# Fitting a nanobody to a Rhodococcus acyl carrier protein

The only phenylalanine in this Rhodococcus acyl carrier protein sequence sits on a helix, next to an arginine, in the surface our nanobody faces. All structures and binding effects described here come from computational prediction, not from laboratory measurement.

Target: MSSNIDSPSAPSLDAVCTVIAQAVRSPGAEPTVVGADTELLLTGLLDSLTVVKIVAELERLVGGELPQSLAVARNFRTPASLHAALTRELTESTR

Starting nanobody: QVKLEESGGGSVQAGGSLRLSCAASGHTYEIVLMGWFRQVPGKEREGVARILPEDSGTWYADSVRDRFTISQDNAKNTVYLQMNSLKLEDTAIYYCTLLQFGVRGGKGLSDVWGQGTQVTVSS

This is the structural model for those sequences.
Amino acid sequence: MSSNIDSPSAPSLDAVCTVIAQAVRSPGAEPTVVGADTELLLTGLLDSLTVVKIVAELERLVGGELPQSLAVARNFRTPASLHAALTRELTESTR
Amino acid sequence: QVKLEESGGGSVQAGGSLRLSCAASGHTYEIVLMGWFRQVPGKEREGVARILPEDSGTWYADSVRDRFTISQDNAKNTVYLQMNSLKLEDTAIYYCTLLQFGVRGGKGLSDVWGQGTQVTVSS
Repeated sequence: MSSNIDSPSAPSLDAVCTVIAQAVRSPGAEPTVVGADTELLLTGLLDSLTVVKIVAELERLVGGELPQSLAVARNFRTPASLHAALTRELTESTR
Repeated sequence: QVKLEESGGGSVQAGGSLRLSCAASGHTYEIVLMGWFRQVPGKEREGVARILPEDSGTWYADSVRDRFTISQDNAKNTVYLQMNSLKLEDTAIYYCTLLQFGVRGGKGLSDVWGQGTQVTVSS
């Protein structure tokens, strides 16, 4: 049997992009395109409100509290960087 | 807490230049982003320029691209906005902003705003 290295609790990159897109959407505004390489900090998509929404939804998806060490600039630069950081944290906790 | 002080505002003729400075002081955890917003009274605030201290990545609003340059000092606690080829529509109050993680031990961002500095461009 293969080991559970790809823990089901780790969200996919597509799921991370979706969470971010929902958190930054303004009602009635044109939808923001959020892809794996979208600059979240430089474009101003992340602020104090949107980060709270993103973290809360990711914690619901993984079924637990995410570590405070996740909260560094390099992890929140793009959806891809956030996804990689999440995968590292969740994979290491299962070992 | 961290405090932002802007300087360098003033009046200038169209086509002229100004340089804004913003110094962060006080106890600072990880600074994620520094930047500038501007606001014309009665209008919504708009972002002007942003810089990531860690790798010097920059962003500019389309209205100022190629005319404005954001930079930082070696200590990465002071940012500058070089404004060239100024236009009448650049007249606004310019606010320095800073984002940081972990101020209250949480996973959230906190934003800090300066008091603003007036830039007035006349014909």

Numbering runs sequentially along each chain and follows no antibody scheme. Every substitution is in the nanobody, and each candidate is compared with the template, meaning the best design so far.

## CDR2 and CDR3 around the target's Phe76 and Arg77

The first candidate makes G57S in CDR2, where glycine only grazes the target's Leu42. Once it is adopted, the nanobody is predicted to bind more tightly, so this becomes the template. Ser57 hydrogen bonds to the target's Arg77, which may be what helps in this background.

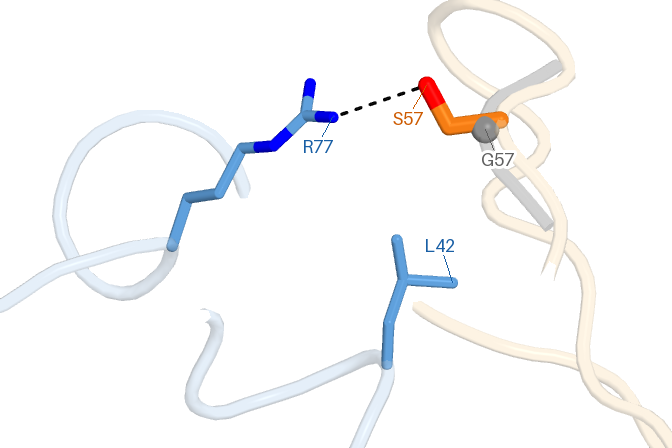
G57S near the target's Leu42 and Arg77, with the old residue gray, the new one orange and target residues blue. Throughout, dashed lines are the polar contacts of just the one model drawn; the discussion ignores those that don't recur across predictions.

Next, S57D replaces that serine, while F101R replaces a CDR3 ring resting on the target's Ala71, Val72 and Phe76. The predicted effect is strongly unfavorable. Asp57 forms a salt bridge with Arg77, but Arg101 trades the ring's packing for a hydrogen bond to the target's Gln68 backbone, and the nanobody's Lys107 and Leu109 lose contacts. Charge probably suits that nonpolar patch poorly, though either substitution could be responsible.

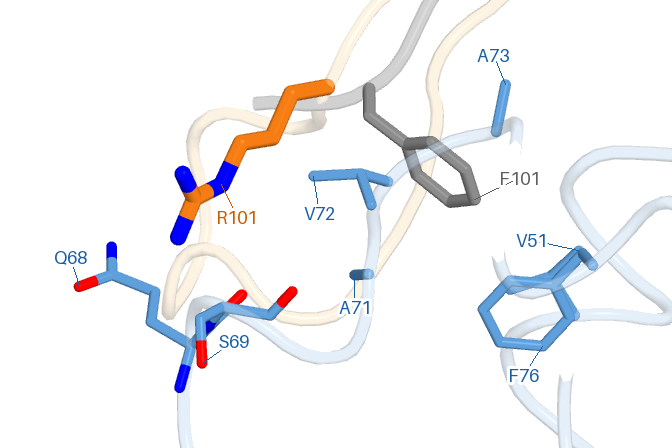
F101R with the target's Gln68, Ala71, Val72 and Phe76.

Another candidate combines E30S, R50S, L52K and D55H. In CDR1, Glu30 touches the target's Val72. In CDR2, Arg50 hydrogen bonds to the target backbone at Leu42 and Thr43, Leu52 lies against its Leu41, Leu42 and Arg77, and Asp55 pairs with Arg77. The modelled interface binds far worse. No reliable pose emerges, so the new contacts are unknown, but removing so much CDR2 chemistry at once is a plausible cause.

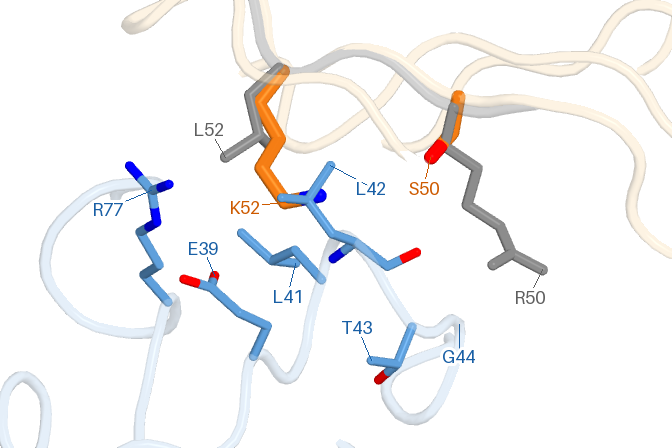
L52K and R50S, overlaid on the template's pose, near the target's Leu41, Leu42, Thr43 and Arg77.

F101L alone changes the ring covering the target's Ala71, Val72 and Phe76. Once it is made, the computed interaction is weakened. Leu101 still reaches Ala71 and Phe76 but loses Val72, and other CDR3 contacts shift. Hydrophobicity alone seems insufficient, perhaps because the shorter, branched leucine cannot span the patch.

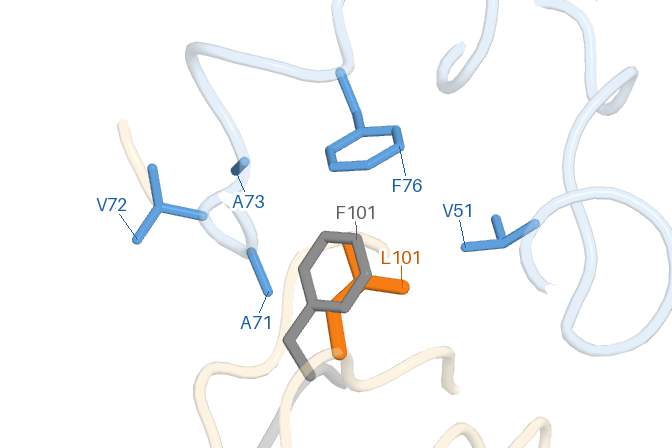
F101L beside the target's Ala71, Val72 and Phe76.

## The target's leucine-rich stretch

E30L, L52G, E54I and L109I come together. Glu30 and Leu52 sit as before, Glu54 in CDR2 pairs with the target's Arg74, and Leu109 in CDR3 meets its Leu46, Asp47 and Val51. This set is predicted to strongly disfavor binding. The nanobody cannot be placed with confidence. Losing the Leu52 side chain and a salt bridge could both matter, but neither is tested separately.

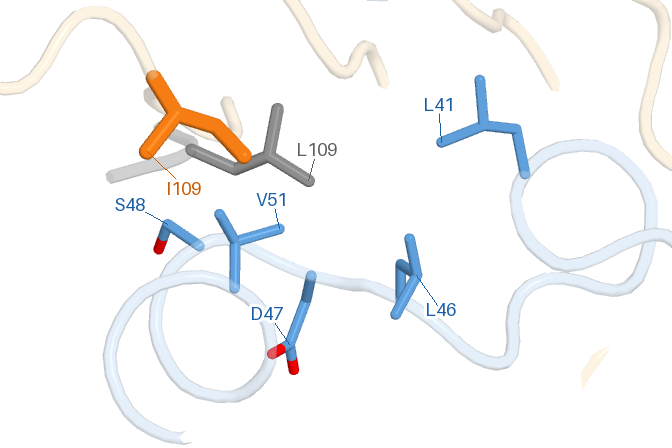
L109I near the target's Leu46, Asp47 and Val51.

R50P changes only the arginine that lies on the target's Leu42 and hydrogen bonds to the backbone there and at Thr43. With proline in place, the nanobody is expected to bind far more loosely. Again there is no trustworthy pose. Proline cannot donate those hydrogen bonds and may also distort its own strand.

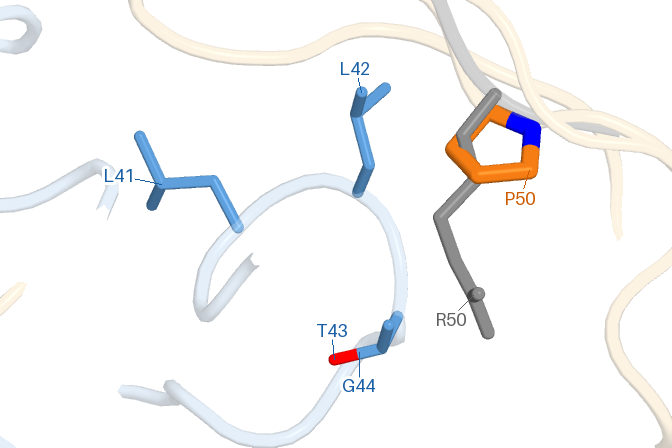
R50P, overlaid on the template's pose, beside the target's Leu42 and Thr43.

R50L puts leucine opposite the same target backbone. The computed effect is strongly unfavorable. Leu50 hardly reaches the target's Leu42, the hydrogen bonds disappear, and the nanobody's Leu52 and Lys107 lose contacts too. Leucine is normally comfortable in a strand, so the likelier problem is losing arginine's reach and hydrogen bond donors.

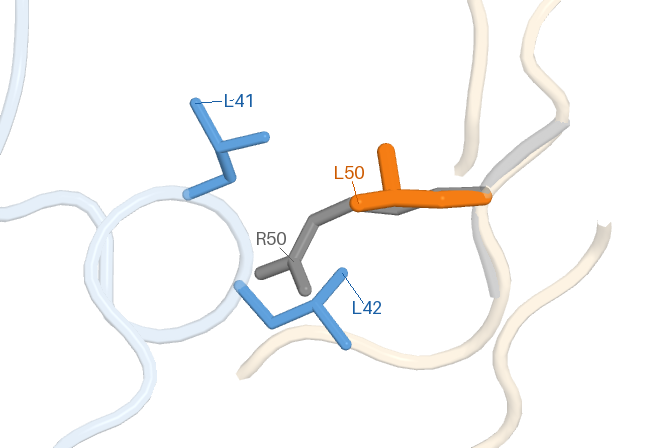
R50L near the target's Leu41 and Leu42, with the template overlaid on the new pose.

## CDR1 and CDR3 against the target's helices

V32Y changes a CDR1 valine nestled against the target's Ala73. For this candidate, the interface is predicted to bind far worse, leaving G57S as the only substitution carried so far. Tyr32 merely brushes Ala73, and the nanobody's Lys107 loses its packing. The large ring may push the partners out of register.

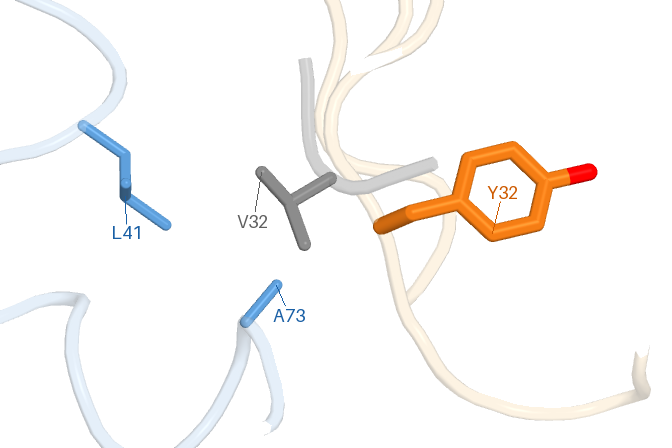
V32Y with the target's Leu41 and Ala73.

F101M and K107I both alter CDR3. Phe101 covers its usual patch, while Lys107 lies along the target's Val55, Leu66 and Gln68, pairs with Glu59 and hydrogen bonds to the Leu66 backbone. Once both are made, the modelled interaction is strengthened, giving a new template. Met101 keeps the ring's partners, and Ile107 contacts the target's Val55, Leu66, Leu70, Ala71 and Phe76. Broader nonpolar packing plausibly outweighs the lost salt bridge, although neither substitution is isolated.

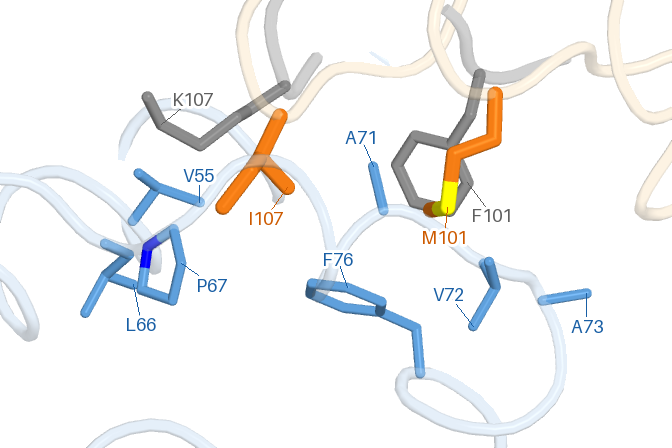
K107I and F101M among the target's Val55, Leu66, Ala71, Val72 and Phe76.

Q100R, M101F, G108R and S110D follow in the same loop. Gln100 and Ser110 have no lasting target contact, Gly108 skims the target's Val51, and Met101 covers its Ala71, Val72 and Phe76. Together they favor binding in the prediction, and all are carried forward. Their own contacts hardly change, so they do not explain the gain. Elsewhere, the nanobody's Gly102 gains a backbone hydrogen bond to the target's Gln68, and its Glu54 switches from the target's Arg77 to Arg74.

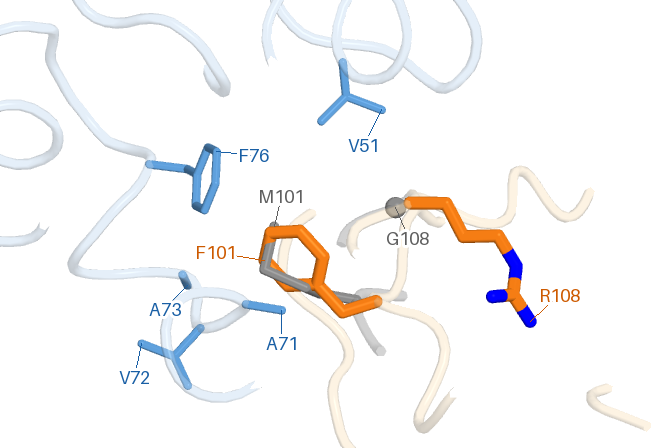
M101F and G108R near the target's Val51, Ala71, Val72 and Phe76.

F101Y with L109I adds a hydroxyl to that ring and reshapes the leucine touching the target's Leu46, Asp47 and Val51. With this pair, the nanobody is predicted to bind much more loosely. Tyr101 keeps its packing, adds the target's Ala73 and hydrogen bonds to the Val72 backbone. However, Ile109 retains only Val51, and the nanobody's Gly102 loses its bond. Isoleucine's earlier branching may fit poorly, or the hydroxyl may displace the loop.

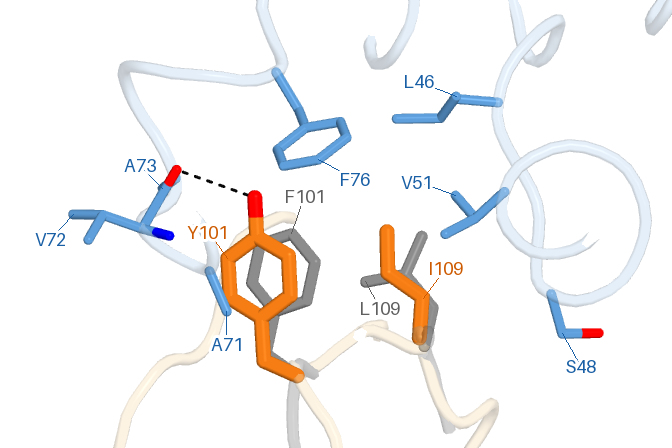
F101Y and L109I with the target's Leu46, Val51, Val72 and Phe76.

## Around the target's Leu41, Leu42 and Arg77

L33Q replaces a CDR1 leucine leaning on the target's Leu41 and Leu42. The predicted effect is about neutral, and the template keeps leucine. Gln33 hydrogen bonds to the Leu41 backbone, perhaps compensating for the lost packing.

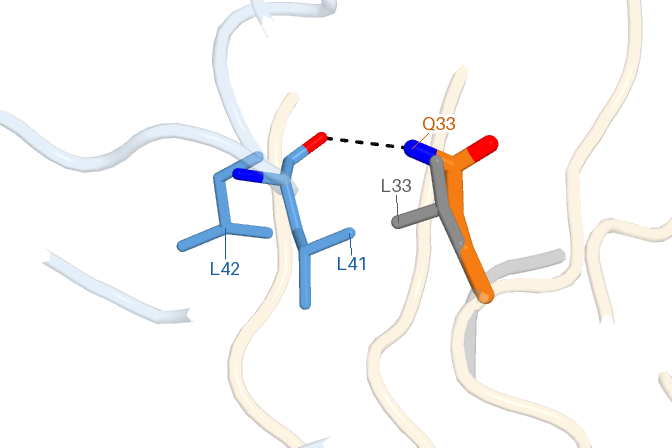
L33Q beside the target's Leu41 and Leu42.

V32N changes the valine that now touches both Leu41 and Ala73 of the target. The computed interface binds worse. Asn32 keeps only Ala73, while CDR3 loses backbone hydrogen bonds to the target's Gln68 and Ile107 comes off its Phe76. Taken with V32Y, this suggests a preference for a compact, nonpolar side chain.

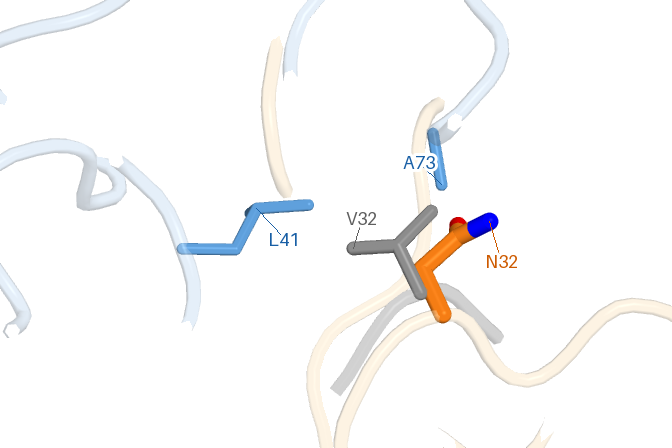
V32N with the target's Leu41 and Ala73.

S57G removes the serine hydrogen bonded to the target's Arg77. Once it is made, the predicted interaction is essentially preserved, and the template stays unchanged. Gly57 again just grazes the target's Leu42. Serine's earlier benefit apparently depends on the surrounding sequence.

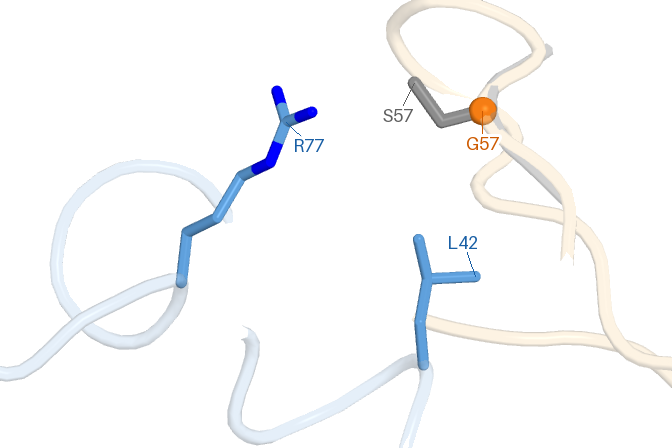
S57G near the target's Leu42 and Arg77.

V32G, S57N, G106H and R108D span all three loops. The old residues contact, respectively, the target's Leu41 and Ala73, Arg77, Gln68 through a backbone hydrogen bond, and Val51 faintly. The combination heavily disfavors binding in the model. All the new residues make only glancing contact, and the backbone bonds from the nanobody's positions 102 and 106 vanish. Several losses may be adding up.

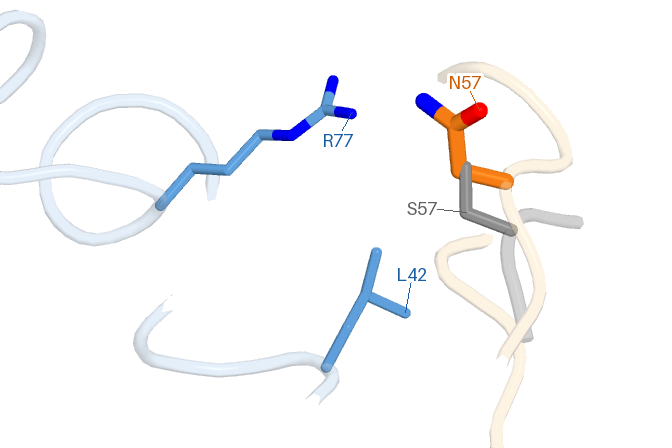
S57N beside the target's Leu42 and Arg77.

R50V and D55I replace the arginine holding the target's Leu42 and Thr43 backbone and the aspartate paired with its Arg77. With both in place, predicted binding is far looser. Val50 still touches Leu42 and Ile55 touches Arg77, but their polar bonds are gone, and the nanobody's Leu33 and Leu52 lose packing. Nonpolar contact appears a poor replacement here.

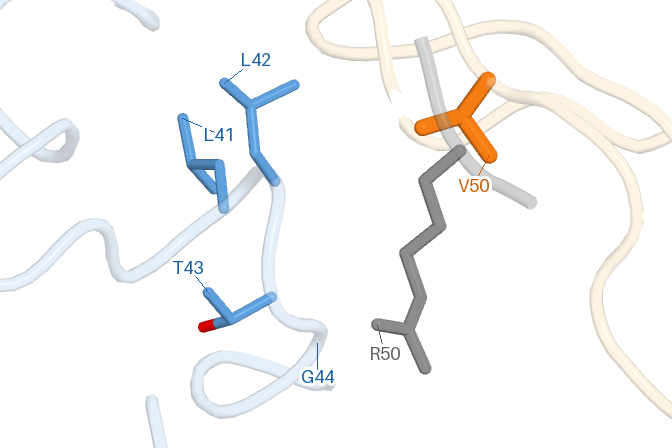
R50V near the target's Leu41, Leu42, Thr43 and Gly44.

## The interface as a whole

The best design carries G57S, Q100R, K107I, G108R and S110D. It is predicted to bind far better than the starting nanobody, with a confidently modelled interface.

Final nanobody: QVKLEESGGGSVQAGGSLRLSCAASGHTYEIVLMGWFRQVPGKEREGVARILPEDSSTWYADSVRDRFTISQDNAKNTVYLQMNSLKLEDTAIYYCTLLRFGVRGGIRLDDVWGQGTQVTVSS

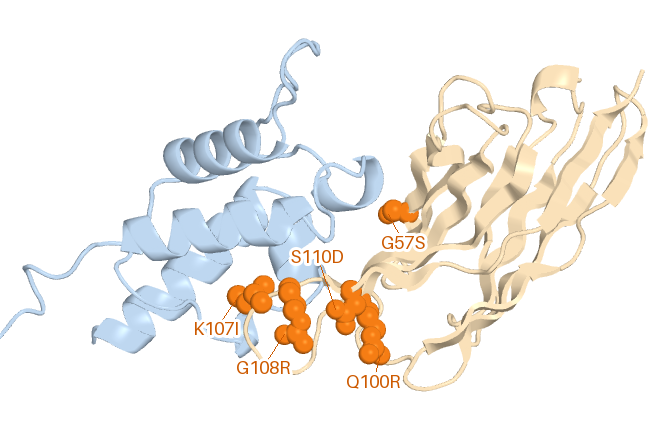
The final complex, with the target pale blue, the nanobody pale orange and side chains that differ from the start as orange spheres.

In CDR2, the predictions most clearly favor Arg50, which reaches the target backbone at Leu42 and Thr43. Around it, the favored design keeps Leu52 and Trp59 against the target's Leu42, with acidic Glu54 and Asp55 facing its Arg74 and Arg77, though none of these is tested alone.

In CDR3, they favor nonpolar coverage: phenylalanine, or possibly methionine, at 101 across the target's Ala71, Val72 and Phe76, isoleucine at 107 against its Val55 and Phe76, and leucine at 109 by its Leu46 and Val51. The evidence for 107 and 109 comes from combined substitutions. In CDR1, compact Val32 is preferred, while position 33 accepts glutamine, much as position 57 in CDR2 accepts glycine in the final template.

The predictions argue against replacing Arg50, putting a bulky or polar residue at 32, or using leucine, and probably a charged residue, at 101.